# Side-chain choices for a nanobody against a DUF192 protein

A surface built mostly of loops poses a mixed chemical problem: greasy side chains lie beside polar ones and exposed backbone, and a binder has to accommodate all three. The site here, on a DUF192 domain-containing protein from Actinomycetes, is such a surface, with a short helical stretch included. Structures and the effects of each substitution are computed, not measured.

Target sequence: MKLHNGRGWLKKDGTRIAPLEVAASHKKRTRGLLGRNGVEGAFLISPCSGVHTFQMRFPLDVAYLDRSWTVIAIVRMKRNRLGRNRLRARHVLEAEWGALERWGVSRGDRLEIEYDATR

Starting nanobody: DVQLQESGGGLVQAGGSLRLSCAASGSIFDLSVMGWWRQAPGKEREFVARILSSGNIGLADSVKGRFTISIDSAENTLALQMNRLKPEDTAVYYCFAFAFRSYWGQGTQVTVSS

Computed backbone of the complex, before any changes:
Amino acid sequence: MKLHNGRGWLKKDGTRIAPLEVAASHKKRTRGLLGRNGVEGAFLISPCSGVHTFQMRFPLDVAYLDRSWTVIAIVRMKRNRLGRNRLRARHVLEAEWGALERWGVSRGDRLEIEYDATR
Amino acid sequence: DVQLQESGGGLVQAGGSLRLSCAASGSIFDLSVMGWWRQAPGKEREFVARILSSGNIGLADSVKGRFTISIDSAENTLALQMNRLKPEDTAVYYCFAFAFRSYWGQGTQVTVSS
Repeated sequence: MKLHNGRGWLKKDGTRIAPLEVAASHKKRTRGLLGRNGVEGAFLISPCSGVHTFQMRFPLDVAYLDRSWTVIAIVRMKRNRLGRNRLRARHVLEAEWGALERWGVSRGDRLEIEYDATR
Repeated sequence: DVQLQESGGGLVQAGGSLRLSCAASGSIFDLSVMGWWRQAPGKEREFVARILSSGNIGLADSVKGRFTISIDSAENTLALQMNRLKPEDTAVYYCFAFAFRSYWGQGTQVTVSS
């Protein structure tokens, strides 16, 4: 699947669990959530295998996903922190603090994304 | 992958100065964060200074007013100017960069004698 910038849905077991924003271009991946006061749903950065929260305005829930879209690690990150590299990670999913638990996302889950229909 | 190589470490008397440099294998402008961390014997690696691609600079409280971080775009290097060095600044200093993951140099020893 080719990834591109856009909006859609994060899915688990065929069910939409959160609205999704995808950052796939170099510019969008570099910016991330900087300058924002929060995130409503899930924010996917891909390709990506690390996380930092320098200059972030809010703390994050972070899921690291491997090439098969399986969650290999979940961490909660306060602002102004550097996360560990994950050798197998290929995608990083960011959400507001506590959101991954509320959505029932756990290590070992296989996630999917669905883009909105656009012109 | 980004490869980082530090230089400029050494032995210096308390009150002295050192300038560390870090050369990057790719364009420094492709990095969203660059910075310096240090590790004293028996201690955890700790943050020293960073600069974001936006130009935003952060320094650890222990080095504010004494250390300056900068980028030399012509030389494609990151620098750390360390003034008024204290024995507690003794550590291995690691160059650090971030572009969708962390990259670390091998480190350079700084020793400040009393």

Residues are numbered sequentially along each chain, not by an antibody scheme. In the starting model, the binder's CDR3 lies against target His26, Arg29 and Thr30 in the helical part and against the loop from Cys48 to His52. CDR1 and CDR2 meet target His52, Phe54 and Gln55, while framework and CDR3 residues gather around target Leu82. Each variant is made from, and compared with, the current lead, which begins as the starting nanobody.

## Phe98→Thr

In silico, affinity declines sharply with Phe98→Thr. This CDR3 ring rests on target Gly50, Val51, His52 and Leu82, bridging two loops. The threonine variant has no reliable modelled pose, so its contacts are unknown, but a short, partly polar side chain probably cannot cover the same surface.

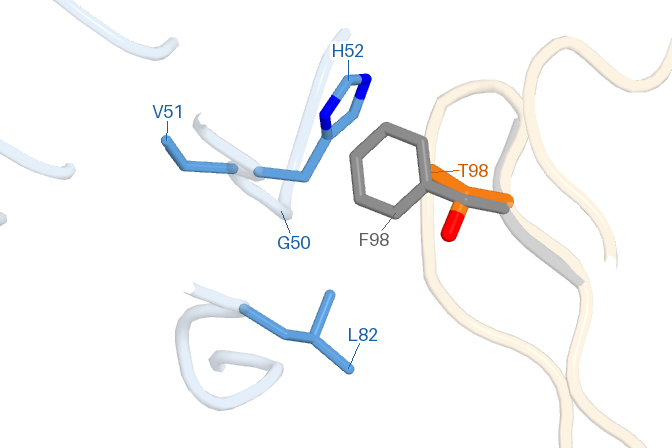
Phe98→Thr laid onto the earlier design's pose, with the old side chain gray, the new one orange, and target Gly50, Val51, His52 and Leu82 blue. Each close-up shows one of several predicted models, with close polar atoms joined by dashes; a bond that most other predictions lack is treated as absent in the text.

## Leu52→His

Leu52→His is likely a setback. The leucine, in the binder's CDR2, lies against target Gln55, and with histidine the complex cannot be placed with confidence. A rigid, polar ring may be a poor replacement for aliphatic packing here.

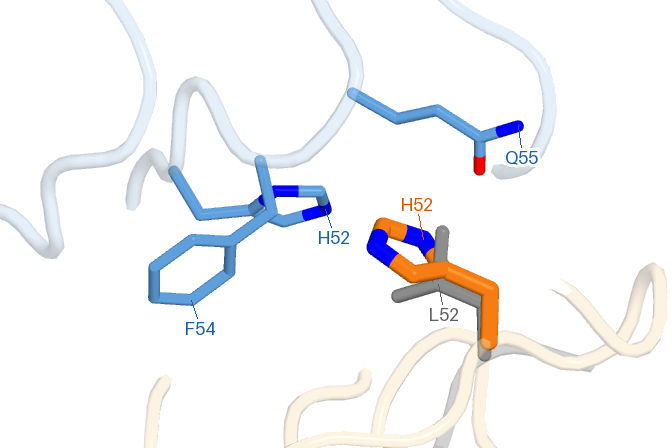
Binder Leu52→His beside target His52, Phe54 and Gln55.

## Ser102→Asn

With Ser102→Asn, the binder is predicted to hold the target more firmly. The CDR3 serine offers only a hydrogen bond from its backbone to target Asn85. Asparagine keeps it, adds a hydrogen bond to the backbone of target Gly83, and packs against Leu82 and Asn85.

The amide appears to have the reach and polarity to pair with this loop, outweighing the contacts that binder Phe98 loses with target Leu82 and binder Arg101 with target Asn85. This variant becomes the current lead.

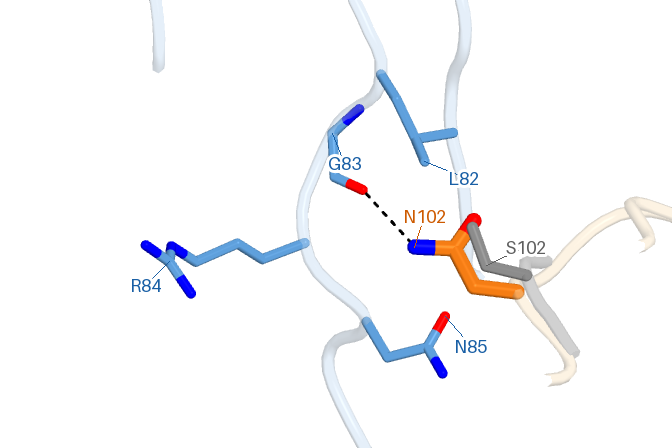
Ser102→Asn with target Leu82, Gly83, Arg84 and Asn85.

## Phe100→Ile

Predicted binding for Phe100→Ile falls far below that of the current lead. The CDR3 phenylalanine nestles against target His26, Arg29, Thr30 and Cys48, while its backbone hydrogen-bonds to the backbone of Ser49 and Gly50. Isoleucine yields no dependable pose. Since it too is hydrophobic, the ring's size and flat shape probably matter.

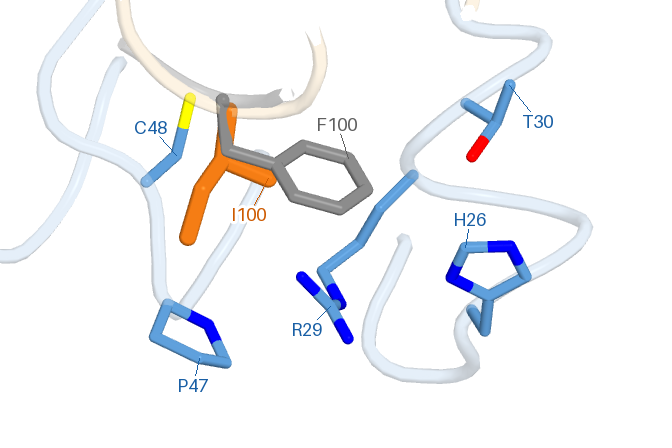
Phe100→Ile among target His26, Arg29, Thr30, Pro47 and Cys48.

## Phe96→Leu

In this binder, Phe96→Leu boosts predicted binding. Both side chains, at the base of CDR3, touch target Leu82. The visible change lies elsewhere: binder Asp30 in CDR1 now packs against target His26 and hydrogen-bonds to it. The smaller leucine may let the binder settle a little differently while keeping a nonpolar partner for Leu82. Leu96 joins Asn102 in the current lead.

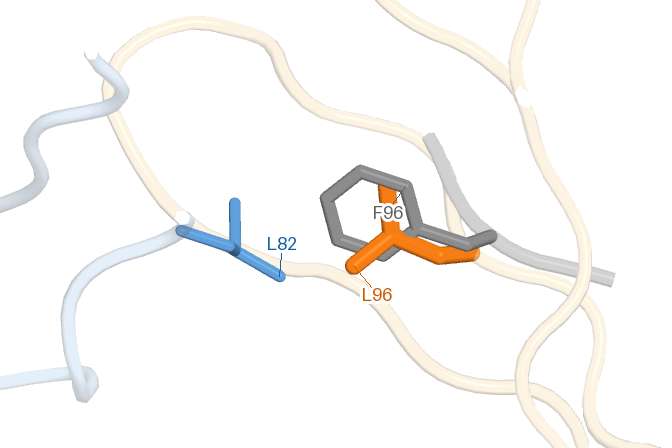
Phe96→Leu next to target Leu82.

## Arg50→Ile

The Arg50→Ile variant probably binds about as well as the current lead. Arginine and isoleucine both pack on target Phe54 from CDR2, which suggests that this position contributes carbon surface more than charge. Binder Phe47 gains contact with Phe54 as binder Val33 loses it, and binder Asp30 parts from target His26. With no net gain, Arg50 stays.

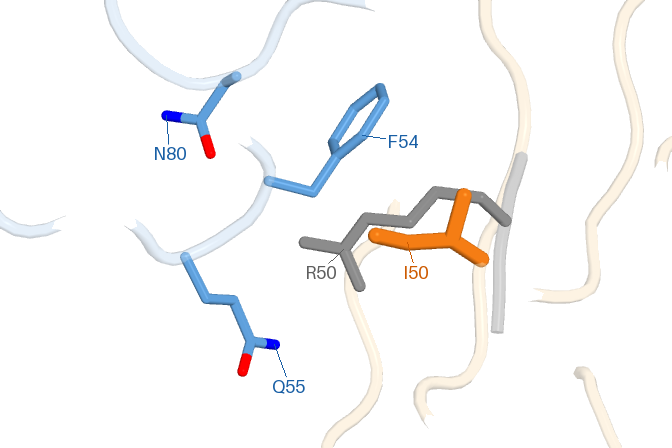
Arg50→Ile near target Phe54, Gln55 and Asn80.

## Ser32→Tyr

Modelled affinity drops with Ser32→Tyr. The CDR1 serine only grazes target His52, whereas tyrosine reaches across to hydrogen-bond with target His26 and lean on Thr30. Binder Asp30, however, loses both its bond and its packing with His26. The tyrosine seems to trade an existing interaction for a less useful one, and the serine is kept.

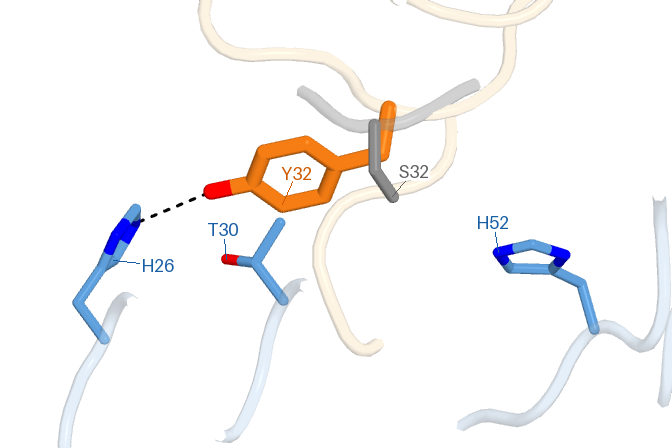
Ser32→Tyr with target His26, Thr30 and His52.

## Phe100→Ile alongside Leu96

Phe100→Ile, now made in the lead that carries Leu96, is likely a major setback. Once more no trustworthy pose emerges to replace the ring's contacts with target His26, Arg29, Thr30 and Cys48. The preference for phenylalanine over isoleucine holds in both backgrounds.

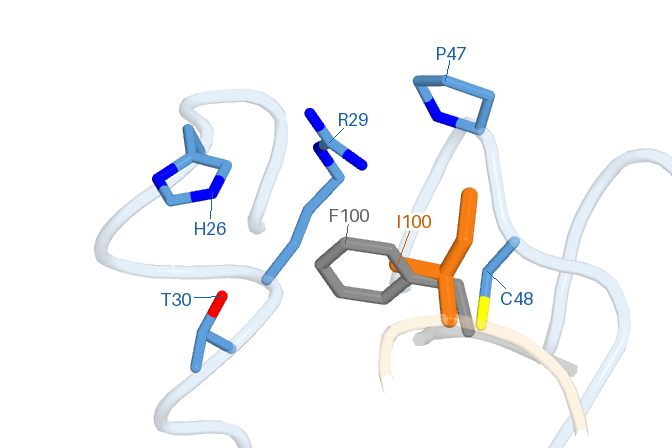
Phe100→Ile in the Leu96 background, with target His26, Arg29, Thr30, Pro47 and Cys48.

## Leu96→Tyr

With Leu96→Tyr, the binder is expected to hold the target much less firmly. Tyrosine still touches target Leu82, but binder Trp37 no longer does, and binder Asp30 lets go of target His26. A new hydrogen bond from binder Asn102 to target Asn85 does not compensate. The order of leucine, then phenylalanine, then tyrosine suggests a tight, nonpolar space where a ring crowds its neighbours and a hydroxyl adds to the cost.

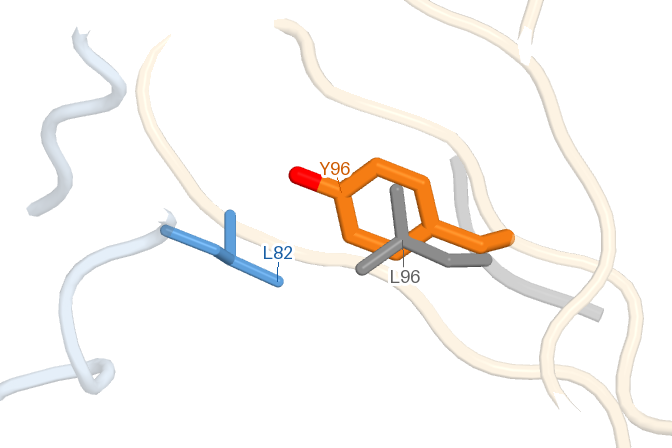
Leu96→Tyr next to target Leu82.

## Asn102→Tyr

Computed binding for Asn102→Tyr is far weaker than for the current lead. Asparagine fits against target Leu82 and Asn85 and bonds to the Gly83 backbone, while the tyrosine variant finds no convincing placement. A large ring is probably unable to reproduce that short-range polar fit.

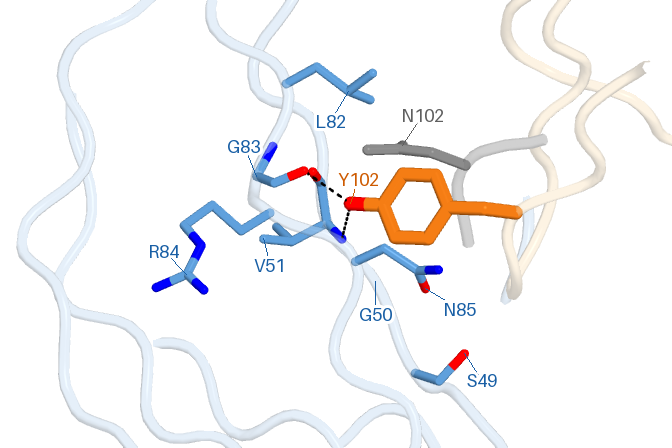
Asn102→Tyr with target Ser49 to Val51 and Leu82 to Asn85.

## Arg50→Gly

Arg50→Gly greatly reduces predicted binding. Without a side chain, the position has no lasting contact with the target. Binder Phe47 again meets target Phe54, but binder Val33 loses it, and binder Asp30 stops packing on target His26. Isoleucine causes similar shifts with no net penalty, so the likely difference is the missing bulk against Phe54, perhaps along with glycine's looser backbone.

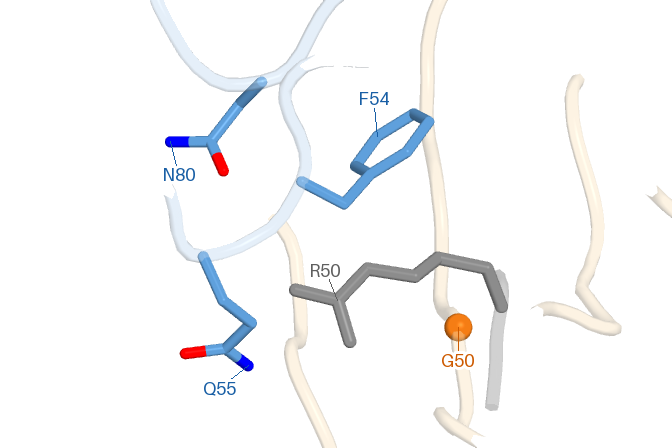
Arg50→Gly near target Phe54, Gln55 and Asn80.

## Phe100→Glu

The Phe100→Glu variant probably binds far worse. Its backbone hydrogen bonds to target Ser49 and Gly50 survive, but the packing on His26, Arg29, Thr30 and Cys48 disappears, and no salt bridge to Arg29 takes its place. Binder Asp30 also loses its bond to target His26, while binder Arg101 regains contact with target Asn85. Backbone pairing alone appears insufficient, and as with isoleucine, the result points to a need for the ring.

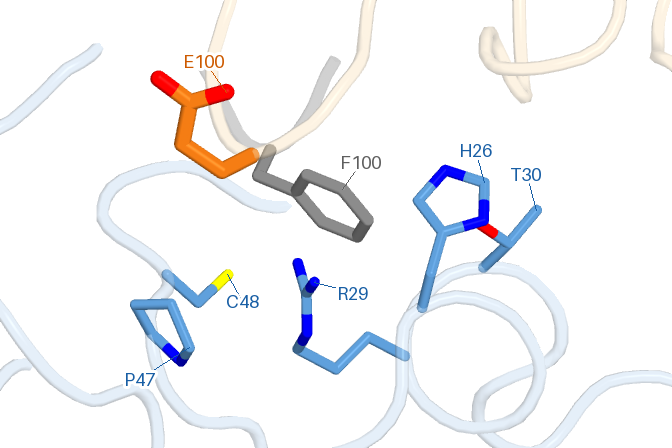
Phe100→Glu among target His26, Arg29, Thr30, Pro47 and Cys48.

## Leu52→Phe

In silico, Leu52→Phe lowers affinity steeply. In the current lead, binder Leu52 touches both Phe54 and Gln55 of the target. Phenylalanine keeps these and adds target His52, and binder Asn56 gains a hydrogen bond to Gln55; the only loss is between binder Val33 and target Phe54. The contacts do not account for so large a drop, though a rigid ring may fit awkwardly here, as histidine also suggests.

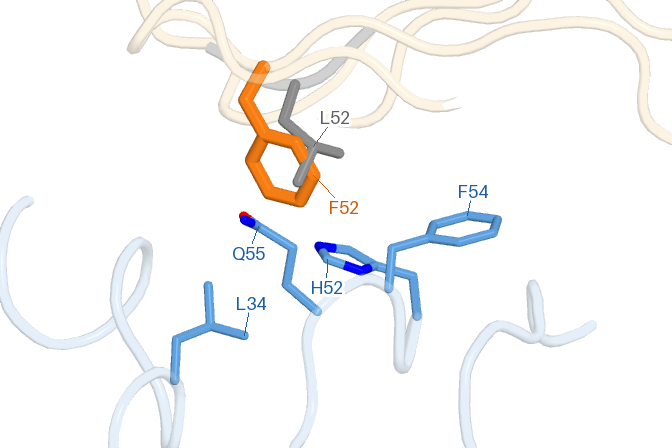
Binder Leu52→Phe with target Leu34, His52, Phe54 and Gln55.

## Leu52→Arg

Leu52→Arg is likely a large step backward. Arginine packs on target Gln55 and hydrogen-bonds to it, but gives up leucine's contact with Phe54, and binder Asp30 separates from target His26. A new polar bond seems poor payment for lost nonpolar packing, and a positive charge may be unwelcome against this arginine-rich target.

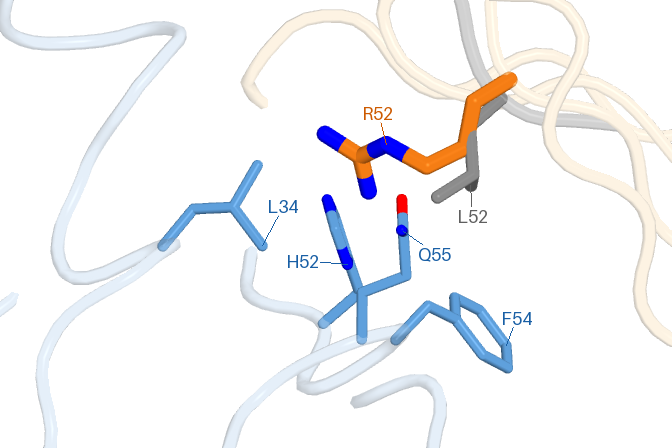
Binder Leu52→Arg with target Leu34, His52, Phe54 and Gln55.

## Leu52→Met

With Leu52→Met, the modelled grip on the target tightens. Methionine touches the same target residues as leucine, Phe54 and Gln55, and nothing changes elsewhere, so the contacts alone do not explain the gain. An unbranched, uncharged chain may mould to this surface better than leucine, the two rings or arginine. Met52 is carried into the current lead.

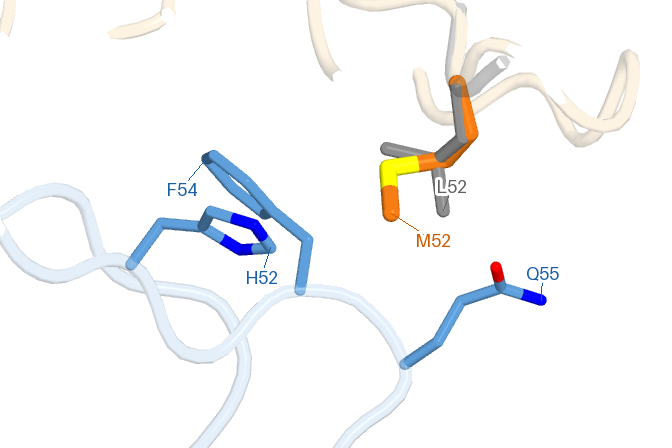
Binder Leu52→Met beside target His52, Phe54 and Gln55.

## Asn102→Arg

The prediction for Asn102→Arg is much weaker binding. Arginine retains the packing on target Leu82 and the bond from its own backbone to Asn85, but it loses the hydrogen bond to Gly83 and lies against target Arg84, bringing like charges together. Binder Arg101 takes over the packing on Asn85. Like tyrosine, arginine seems too large to make asparagine's close backbone contact.

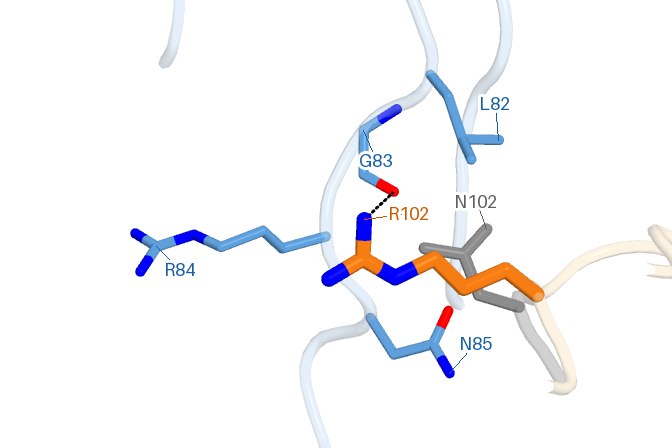
Asn102→Arg with target Leu82, Gly83, Arg84 and Asn85.

## Arg101→Pro

In this binder, Arg101→Pro is predicted to cut binding severely. The CDR3 arginine only brushes target Ser49, Gly50 and Asn85, yet the proline variant has no well-defined pose. The cause is plausibly in the backbone: proline removes an amide hydrogen and restricts the chain between binder Phe100 and Asn102, both of which make main-chain hydrogen bonds to the target. Arg101 stays.

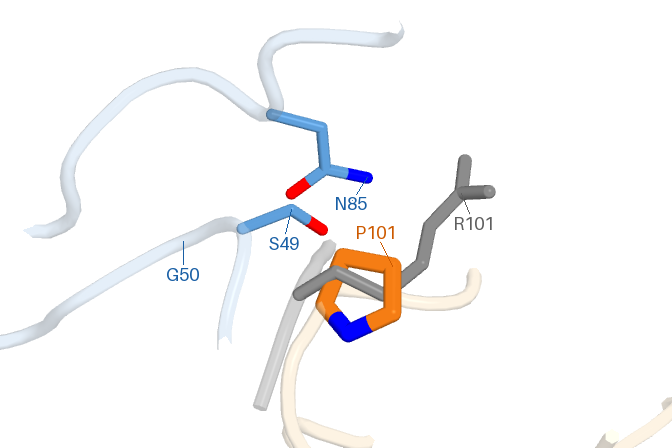
Arg101→Pro near target Ser49, Gly50 and Asn85.

## The resulting design

The best design overall carries Ser102→Asn, Phe96→Leu and Leu52→Met. It is predicted to bind far better than the starting nanobody, and its interface is modelled with confidence.

Final sequence: DVQLQESGGGLVQAGGSLRLSCAASGSIFDLSVMGWWRQAPGKEREFVARIMSSGNIGLADSVKGRFTISIDSAENTLALQMNRLKPEDTAVYYCLAFAFRNYWGQGTQVTVSS

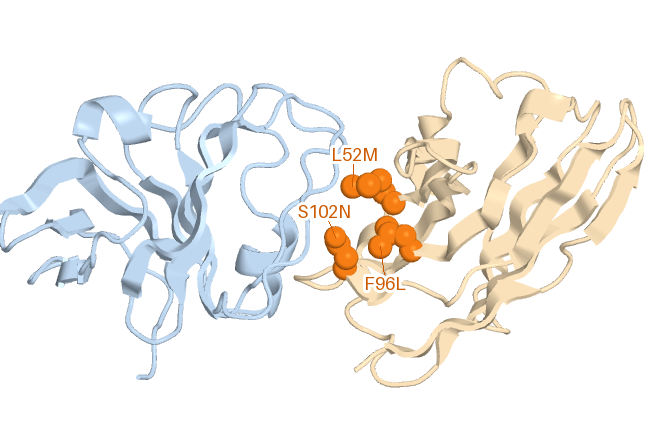
The whole final complex, with the target pale blue, the binder pale orange and the side chains that differ from the start as orange spheres.

## What this target wants from a binder

The predictions favor a CDR3 anchored by two aromatic rings: Phe98 against target Gly50 to His52, and Phe100 against target His26, Arg29, Thr30 and Cys48, with its backbone paired to Ser49 and Gly50. Position 102 does best with a compact amide that reaches the backbone of target Gly83. Around target Leu82, the models prefer leucine at binder position 96, alongside framework Trp37 and Trp104.

At target Phe54 and Gln55, they favor flexible, nonpolar packing from binder position 52, with methionine ahead of leucine. Position 50 appears to need a substantial side chain, though not necessarily a charge. In CDR1, binder Val33 covers target His52 and Phe54, and Asp30 bonds to target His26; neither is tested directly.

The predictions argue against replacing either anchoring phenylalanine with a smaller or charged residue, and against rings or arginine at 52 and 102, tyrosine at 32 or 96, glycine at 50 and proline at 101. Several of those variants add a contact and still fare worse, so a new interaction should be weighed against the ones it displaces.